# Tuning a minibinder against pyridoxamine 5'-phosphate oxidase

The target was pyridoxamine 5'-phosphate oxidase from Amycolatopsis.

Target sequence: MGGSRAESLSHGECLRLLGRAGVGRVVYTKHAMPAIDLVAYTMREGAVIIRSPGDSELPAAVRNAVVAFQADRLSADLADGWTVSVVGHATEISDRTEVTELAALPELSAPPPWATSGADRFLKITVKLASGTRMGDGR

Starting binder sequence: MTKEEQLKPVLDLAVFFLEQAADYARKLIEQGASPEDMEYVAMSVRKGLKQFKKRVLEILEQD

This is the structural model for those sequences.
Amino acid sequence: MGGSRAESLSHGECLRLLGRAGVGRVVYTKHAMPAIDLVAYTMREGAVIIRSPGDSELPAAVRNAVVAFQADRLSADLADGWTVSVVGHATEISDRTEVTELAALPELSAPPPWATSGADRFLKITVKLASGTRMGDGR
Amino acid sequence: MTKEEQLKPVLDLAVFFLEQAADYARKLIEQGASPEDMEYVAMSVRKGLKQFKKRVLEILEQD
């Protein structure tokens, strides 16, 4: 039976696996075209929390919009690991106390080398749909 | 590129975008969507349509 070596994941399994990686891709519409941004993220209370550079167009483009997000962890031969895609509702986190707490999180601390000149902004994607595939033992 | 060649991918994306929004709305309703969920869909569609309109007008206004 496990001949595909891949299996579909439930919503809860998708969210749990997302908690094991720290880099993903936001897929959205920018200037009437598809856009994909690589982002650092963490999971909080079933939502994707993203640190966006202060000079990025990402927060304005996705504010109060439906977006997709994808993350994965795969072995080099693609035989082991997982991939998860979600669709959800994006908003910017603007509460100053919450922003201060998020800025202190080490799991969001891997900045792109170019993103040092401004205050970072934080986005929340409330997950509405999740799907994913696990291969091998899915670590 | 001709204006037609520039317009085609923008219009194709707009149609795809609307089809995806409709499919997403159907899935949310199947989950018991709240009025807030449906407001996100409406706002996303409005934002996307404004972007498509702006791009179309920019292309049509080129020399």
């Amino acid at each position: 039976m496990g001949g595909s070596r891949a299996e579909s994941l439930s919503h809860g399994e998708c969210l749990r696996l997302l908690g094991r990686a720290g880099v993903g891709r936001v897929v959205y519409t920018k200037h009437a075209m598809p856009a994909i941004d690589l982002v650092a993220y963490t999971m909080r209370e079933g939502a994707v929390i993203i640190r966006s550079p202060g000079d990025s167009e990402l927060p304005a483009a996705v504010r109060n919009a439906v977006v997709a997000f994808q993350a994965d962890r795969l072995s080099a031969d693609l035989a082991d690991g997982w991939t998860v895609s979600v669709v959800g509702h994006a908003t910017e986190i603007s509460d100053r106390t919450e922003v201060t707490e998020l800025a202190a999180l080490p799991e969001l601390s891997a900045p792109p080398p170019w993103a040092t000149s401004g205050a970072d902004r934080f986005l929340k994607i409330t997950v509405k749909l999740a799907s994913g595939t696990r291969m091998g033992d899915g670590r | 590129m001709t204006k037609e060649e520039q317009l085609k991918p923008v219009l194709d994306l707009a149609v795809f975008f609307l089809e995806q929004a409709a499919d997403y709305a159907r899935k949310l309703i199947e989950q018991g969507a709240s009025p807030e969920d449906m407001e996100y869909v409406a706002m996303s569609v409005r934002k996307g349509l404004k972007q498509f309109k702006k791009r179309v007008l920019e292309i049509l206004e080129q020399d």

All structures and outcomes here were computed, not measured, with each design judged at its predicted interface.

## The two helices against the target's strands

The first mutant, D37P/V41A, was predicted to bind more loosely than the starting design, which served as the reference. On the binder's second helix, D37 had rested against target H89 and formed a salt bridge with target K128, while V41 had only grazed target V66. The mutant could not be placed reliably on the target. Proline removes the charge and can disturb a helix, making D37P a plausible cause, although V41A was not tested alone.

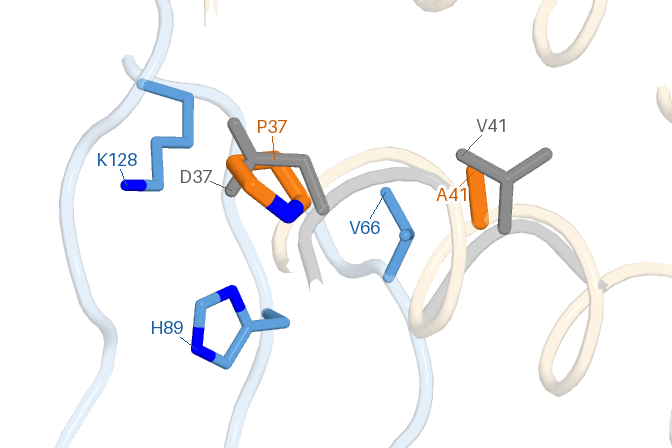
D37P/V41A near target V66, H89 and K128, with old side chains in gray, new ones in orange and target residues in blue. Here and below, any dashes link polar atoms that lie close in one sampled model; the discussion ignores those that don't recur across predictions.

For F17L/K27L, the computed interface rated about the same as that of the reference, and the edits were not kept. Both lay on the binder's first helix. L17 brushed target T29, as F17 had, while L27 barely reached target L129, against which K27 had packed. These modest contacts appeared to tolerate the pair of leucines.

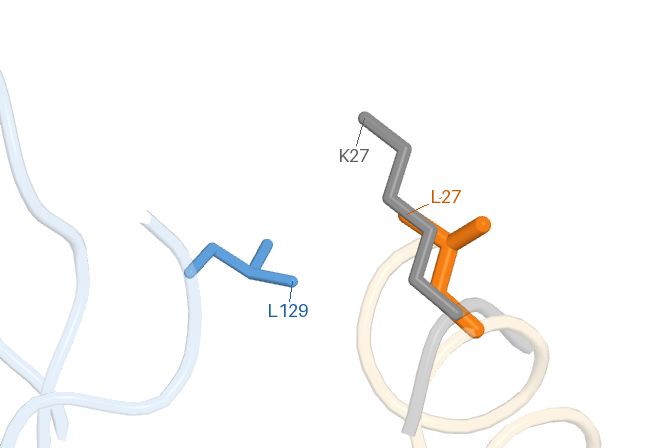
K27L beside target L129.

With V41M/S44I, the predicted grip on the target loosened. Binder S44 had sat against target A65 and V66 and hydrogen-bonded to the backbone of V66, which binder V41 touched lightly. No dependable bound arrangement emerged. Isoleucine lacks serine's hydroxyl and both edits add bulk, so a lost hydrogen bond, crowding or both could have been responsible.

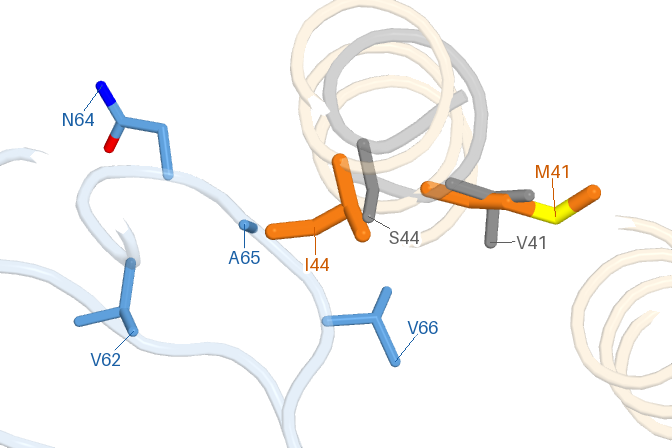
V41M/S44I laid onto the reference pose, with target V62, N64, A65 and V66.

Q31Y/V41F was also expected to be a looser binder than the reference. Q31, on the first helix, had skimmed target K128 and L129, much as V41 skimmed target V66. Aromatic rings can turn such glancing contacts into broader packing if there is room. Here the binder's position became uncertain, leaving no contacts to show which ring was at fault.

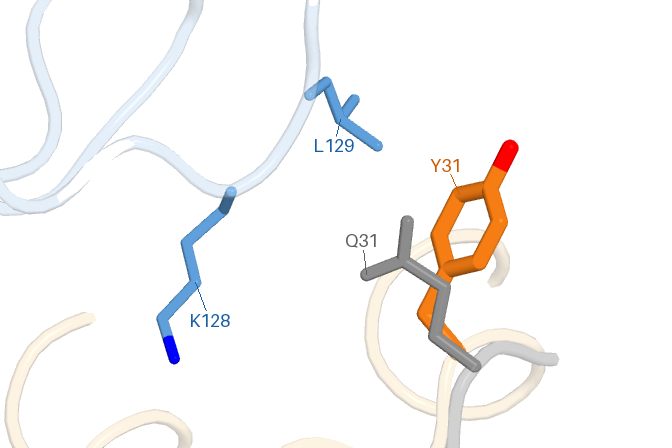
Q31Y laid onto the reference pose, with target K128 and L129.

The modelled interface of D37N/M43T ranked below that of the reference. These second-helix edits removed the charge that had paired with target K128 and shortened the side chain that had lain against target N64. The mutant had no trustworthy placement, and this pair alone could not separate the two effects.

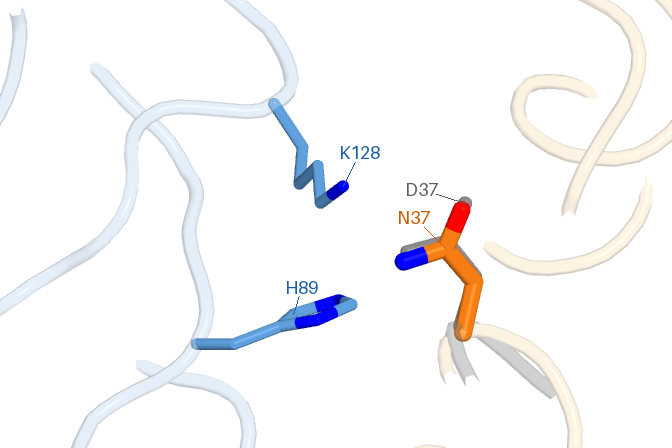
D37N laid onto the reference pose, with target H89 and K128.

## The first helix at target V66, K128 and L129

Y24L/L28W weakened the predicted grip. Binder Y24 had nestled among target V66, V87, H89, K128 and L129 and hydrogen-bonded to H89, while binder L28 had leaned on K128. The mutant did not settle convincingly on the target. Leucine offers neither tyrosine's broad ring nor its hydroxyl, and tryptophan may have been too large a neighbor one turn along the helix.

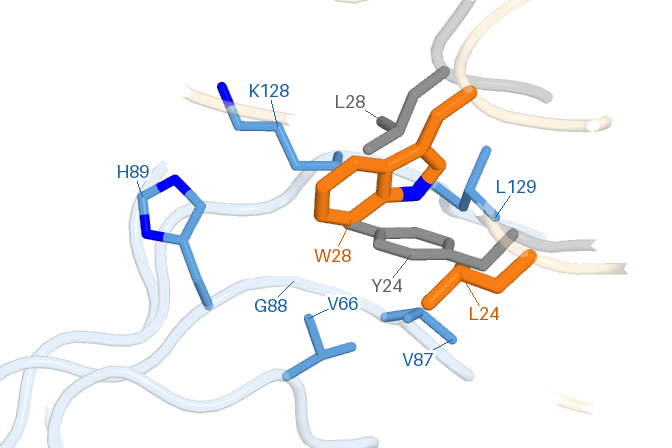
Y24L/L28W among target V66, V87, G88, H89, K128 and L129.

Y24W/L28N was likewise predicted to bind less tightly than the reference, again without a reliable pose. Position 24 stayed aromatic, but tryptophan differs from tyrosine in shape and hydrogen-bonding geometry and may have fitted poorly against target V66, V87 and H89. Asparagine at 28 also offered less nonpolar surface to the long side chain of target K128. Either edit could have accounted for the decline.

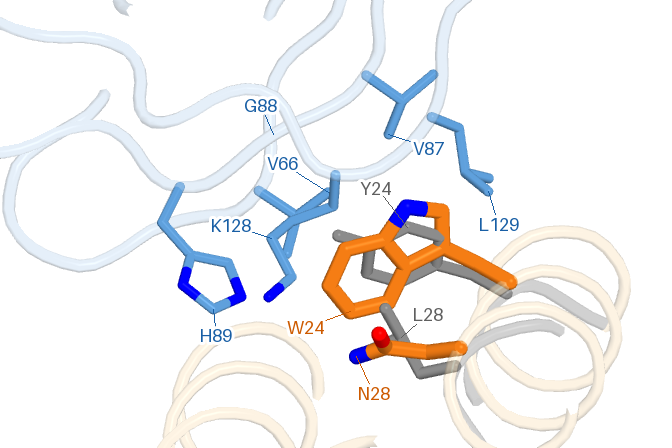
Y24W/L28N among target V66, V87, G88, H89, K128 and L129.

## Around target K128 and H89

D37N alone gave a computed interface worse than that of the reference. Where aspartate had met target H89 and K128, asparagine yielded no clear binding mode. Because the two side chains are nearly the same size, the likeliest cause was loss of the negative charge and its salt bridge to K128. This edit was therefore enough to lower the ranking without M43T.

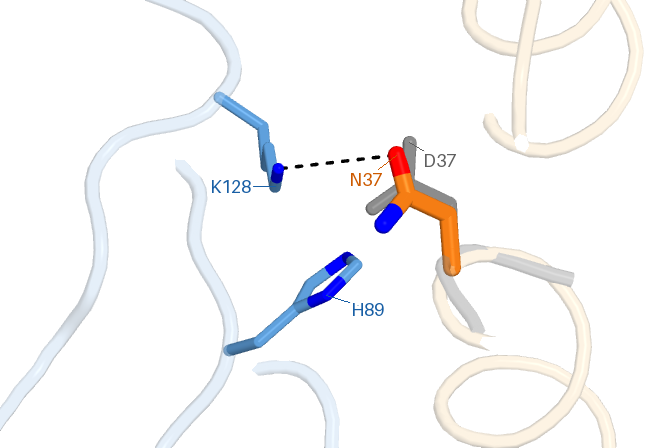
D37N beside target H89 and K128.

The modelled grip also slackened with L28Y. Leucine had packed against target K128, whereas the tyrosine mutant could not be positioned with confidence. A medium-sized aliphatic side chain probably suited this spot. That reading also fitted the tryptophan and asparagine mutants, although both had carried a second edit.

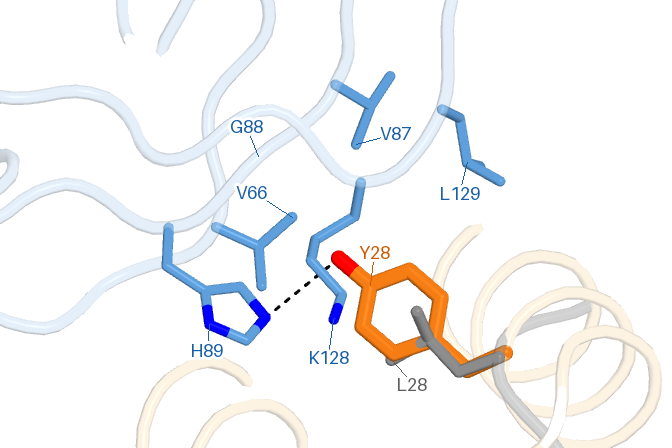
L28Y with target V66, V87, G88, H89, K128 and L129.

A21H/Y40N was predicted to bind far more tightly, and it became the new reference. On the first helix, A21 had made no consistent contact, and H21 just reached target V66. On the second, Y40 had covered target N64, A65 and H89, while N40 kept only H89. Binder Y24 and D37 also lost their contacts with H89, including the Y24 hydrogen bond. These sparser contacts did not explain so large a gain, and neither edit could be credited alone.

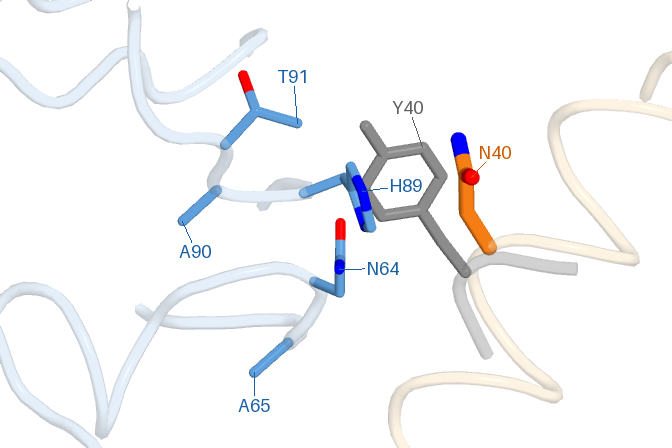
Y40N with target N64, A65, H89, A90 and T91.

## Binder Y24 and the polar contacts

The computed interface of Y24F/Q51Y rated far below that of the new reference. F24 retained tyrosine's packing against target V66, V87, K128 and L129, and binder H21 settled more fully onto V66. On the second helix, Q51 had hydrogen-bonded to the backbone of target loop residues H31 and A32, whereas Y51 merely lay against them. Losing those bonds was a plausible cost, since a flexible amide suits exposed backbone, but the missing hydroxyl at 24 could also have mattered.

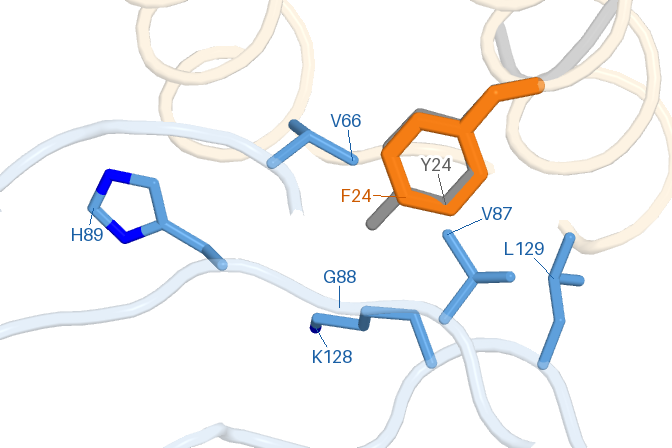
Y24F among target V66, V87, G88, H89, K128 and L129.

Y24R loosened the predicted grip sharply. Tyrosine had packed against target V66, V87, K128 and L129, and with arginine no credible complex emerged. The edit put a flexible, positively charged side chain opposite a largely hydrophobic patch that already held a lysine. Lost ring packing and charge repulsion were both reasonable explanations, and this single edit gave the clearest evidence that position 24 mattered.

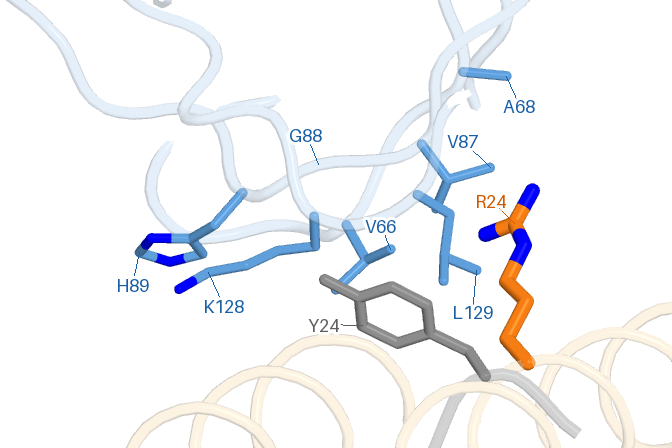
Y24R among target V66, A68, V87, G88, H89, K128 and L129.

Y24G/N40Q was expected to be a far looser binder than the reference, and its placement was unresolved. Glycine removed the ring that had covered the hydrophobic patch, and it also tends to destabilize helices. Lengthening the amide at 40, beside target H89, looked the milder change, although its share was not isolated.

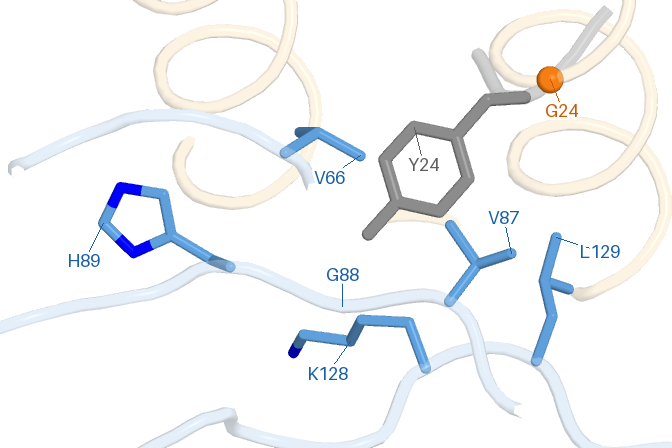
Y24G among target V66, V87, G88, H89, K128 and L129.

For K27T/D37V, the modelled interface was much worse than that of the reference. Binder K27 had rested on target L129, and D37 had still been paired with target K128, but the mutant had no dependable pose. Loss of the salt bridge fitted the earlier results with proline and asparagine at 37. Both new residues are also beta-branched and relatively poor helix formers, so K27T may have contributed.

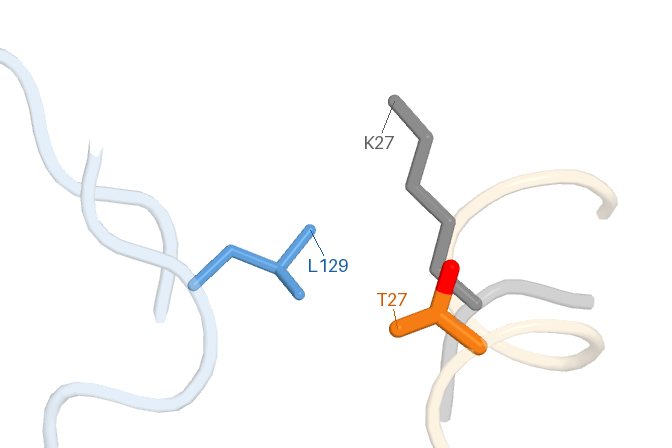
K27T beside target L129.

## The target surface at N64 and T91

With M38E/N40F, the predicted grip tightened, and this mutant became the reference. Binder position 38 made no lasting target contact as either methionine or glutamate. N40 had touched only target H89, whereas F40 spread across target N64, A65, H89, A90 and T91. Binder H21 now packed against target V66, and binder Y24 regained its packing and hydrogen bond with H89.

The ring's wider coverage was a plausible source of the gain, although an indirect effect of E38 remained possible. Aromatic character alone could not explain position 40, since the earlier mutant that gave up tyrosine there had improved greatly.

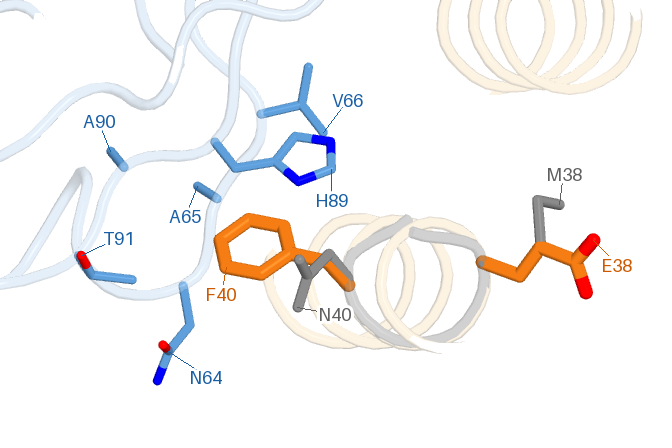
M38E/N40F with target N64, A65, V66, H89, A90 and T91.

## The target segment from T29 to P34

L13Y was predicted to bind more tightly than the reference and was kept. On the first helix, L13 had lain against target M33 and P34. Y13 preserved both contacts, extended to target T29 and A32, and hydrogen-bonded to T29. Binder R55 also recovered the contact with A32 seen in the starting design. Tyrosine probably suited this site because its ring could cover the nonpolar loop residues while its hydroxyl reached a polar partner.

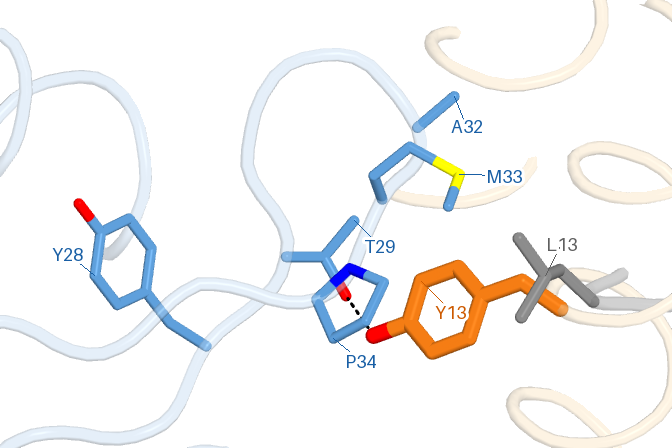
L13Y with target Y28, T29, A32, M33 and P34.

## The interface as a whole

The highest-ranked design carried L13Y/A21H/M38E/Y40F relative to the start. Its interface was modelled with confidence, and it was predicted to bind far better than the starting design.

Final binder sequence: MTKEEQLKPVLDYAVFFLEQHADYARKLIEQGASPEDEEFVAMSVRKGLKQFKKRVLEILEQD

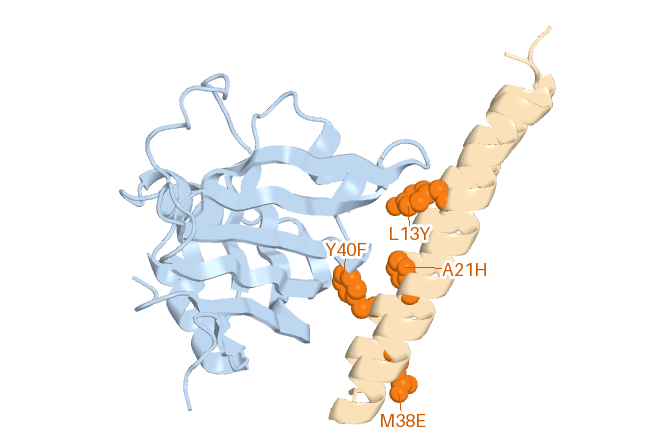
The final complex, with the target in pale blue, the binder in pale orange and side chains that differ from the start as orange spheres.

Against the target's strands, the predictions favored tyrosine at binder position 24, covering the patch around target V66, V87 and L129, with leucine at 28 and a negatively charged aspartate at 37 meeting target K128. The best design also placed phenylalanine at 40 across target N64, A65, H89 and T91, and histidine at 21 against target V66, although neither was tested alone.

At the target's T29 to P34 segment, they favored tyrosine over leucine at binder position 13, combining packing with a hydrogen bond. Where the target offered backbone, the best design kept polar binder side chains: S44 for V66, Q51 for H31 and A32, and the never-edited K47 for A60 and R63.

The clearest things to avoid were arginine at 24, tyrosine at 28 and loss of the charge at 37. On the weaker evidence of paired edits, the predictions also disfavored other replacements of Y24, added bulk at 31, 41 and 44, and exchanging the backbone hydrogen bonds of Q51 for packing alone.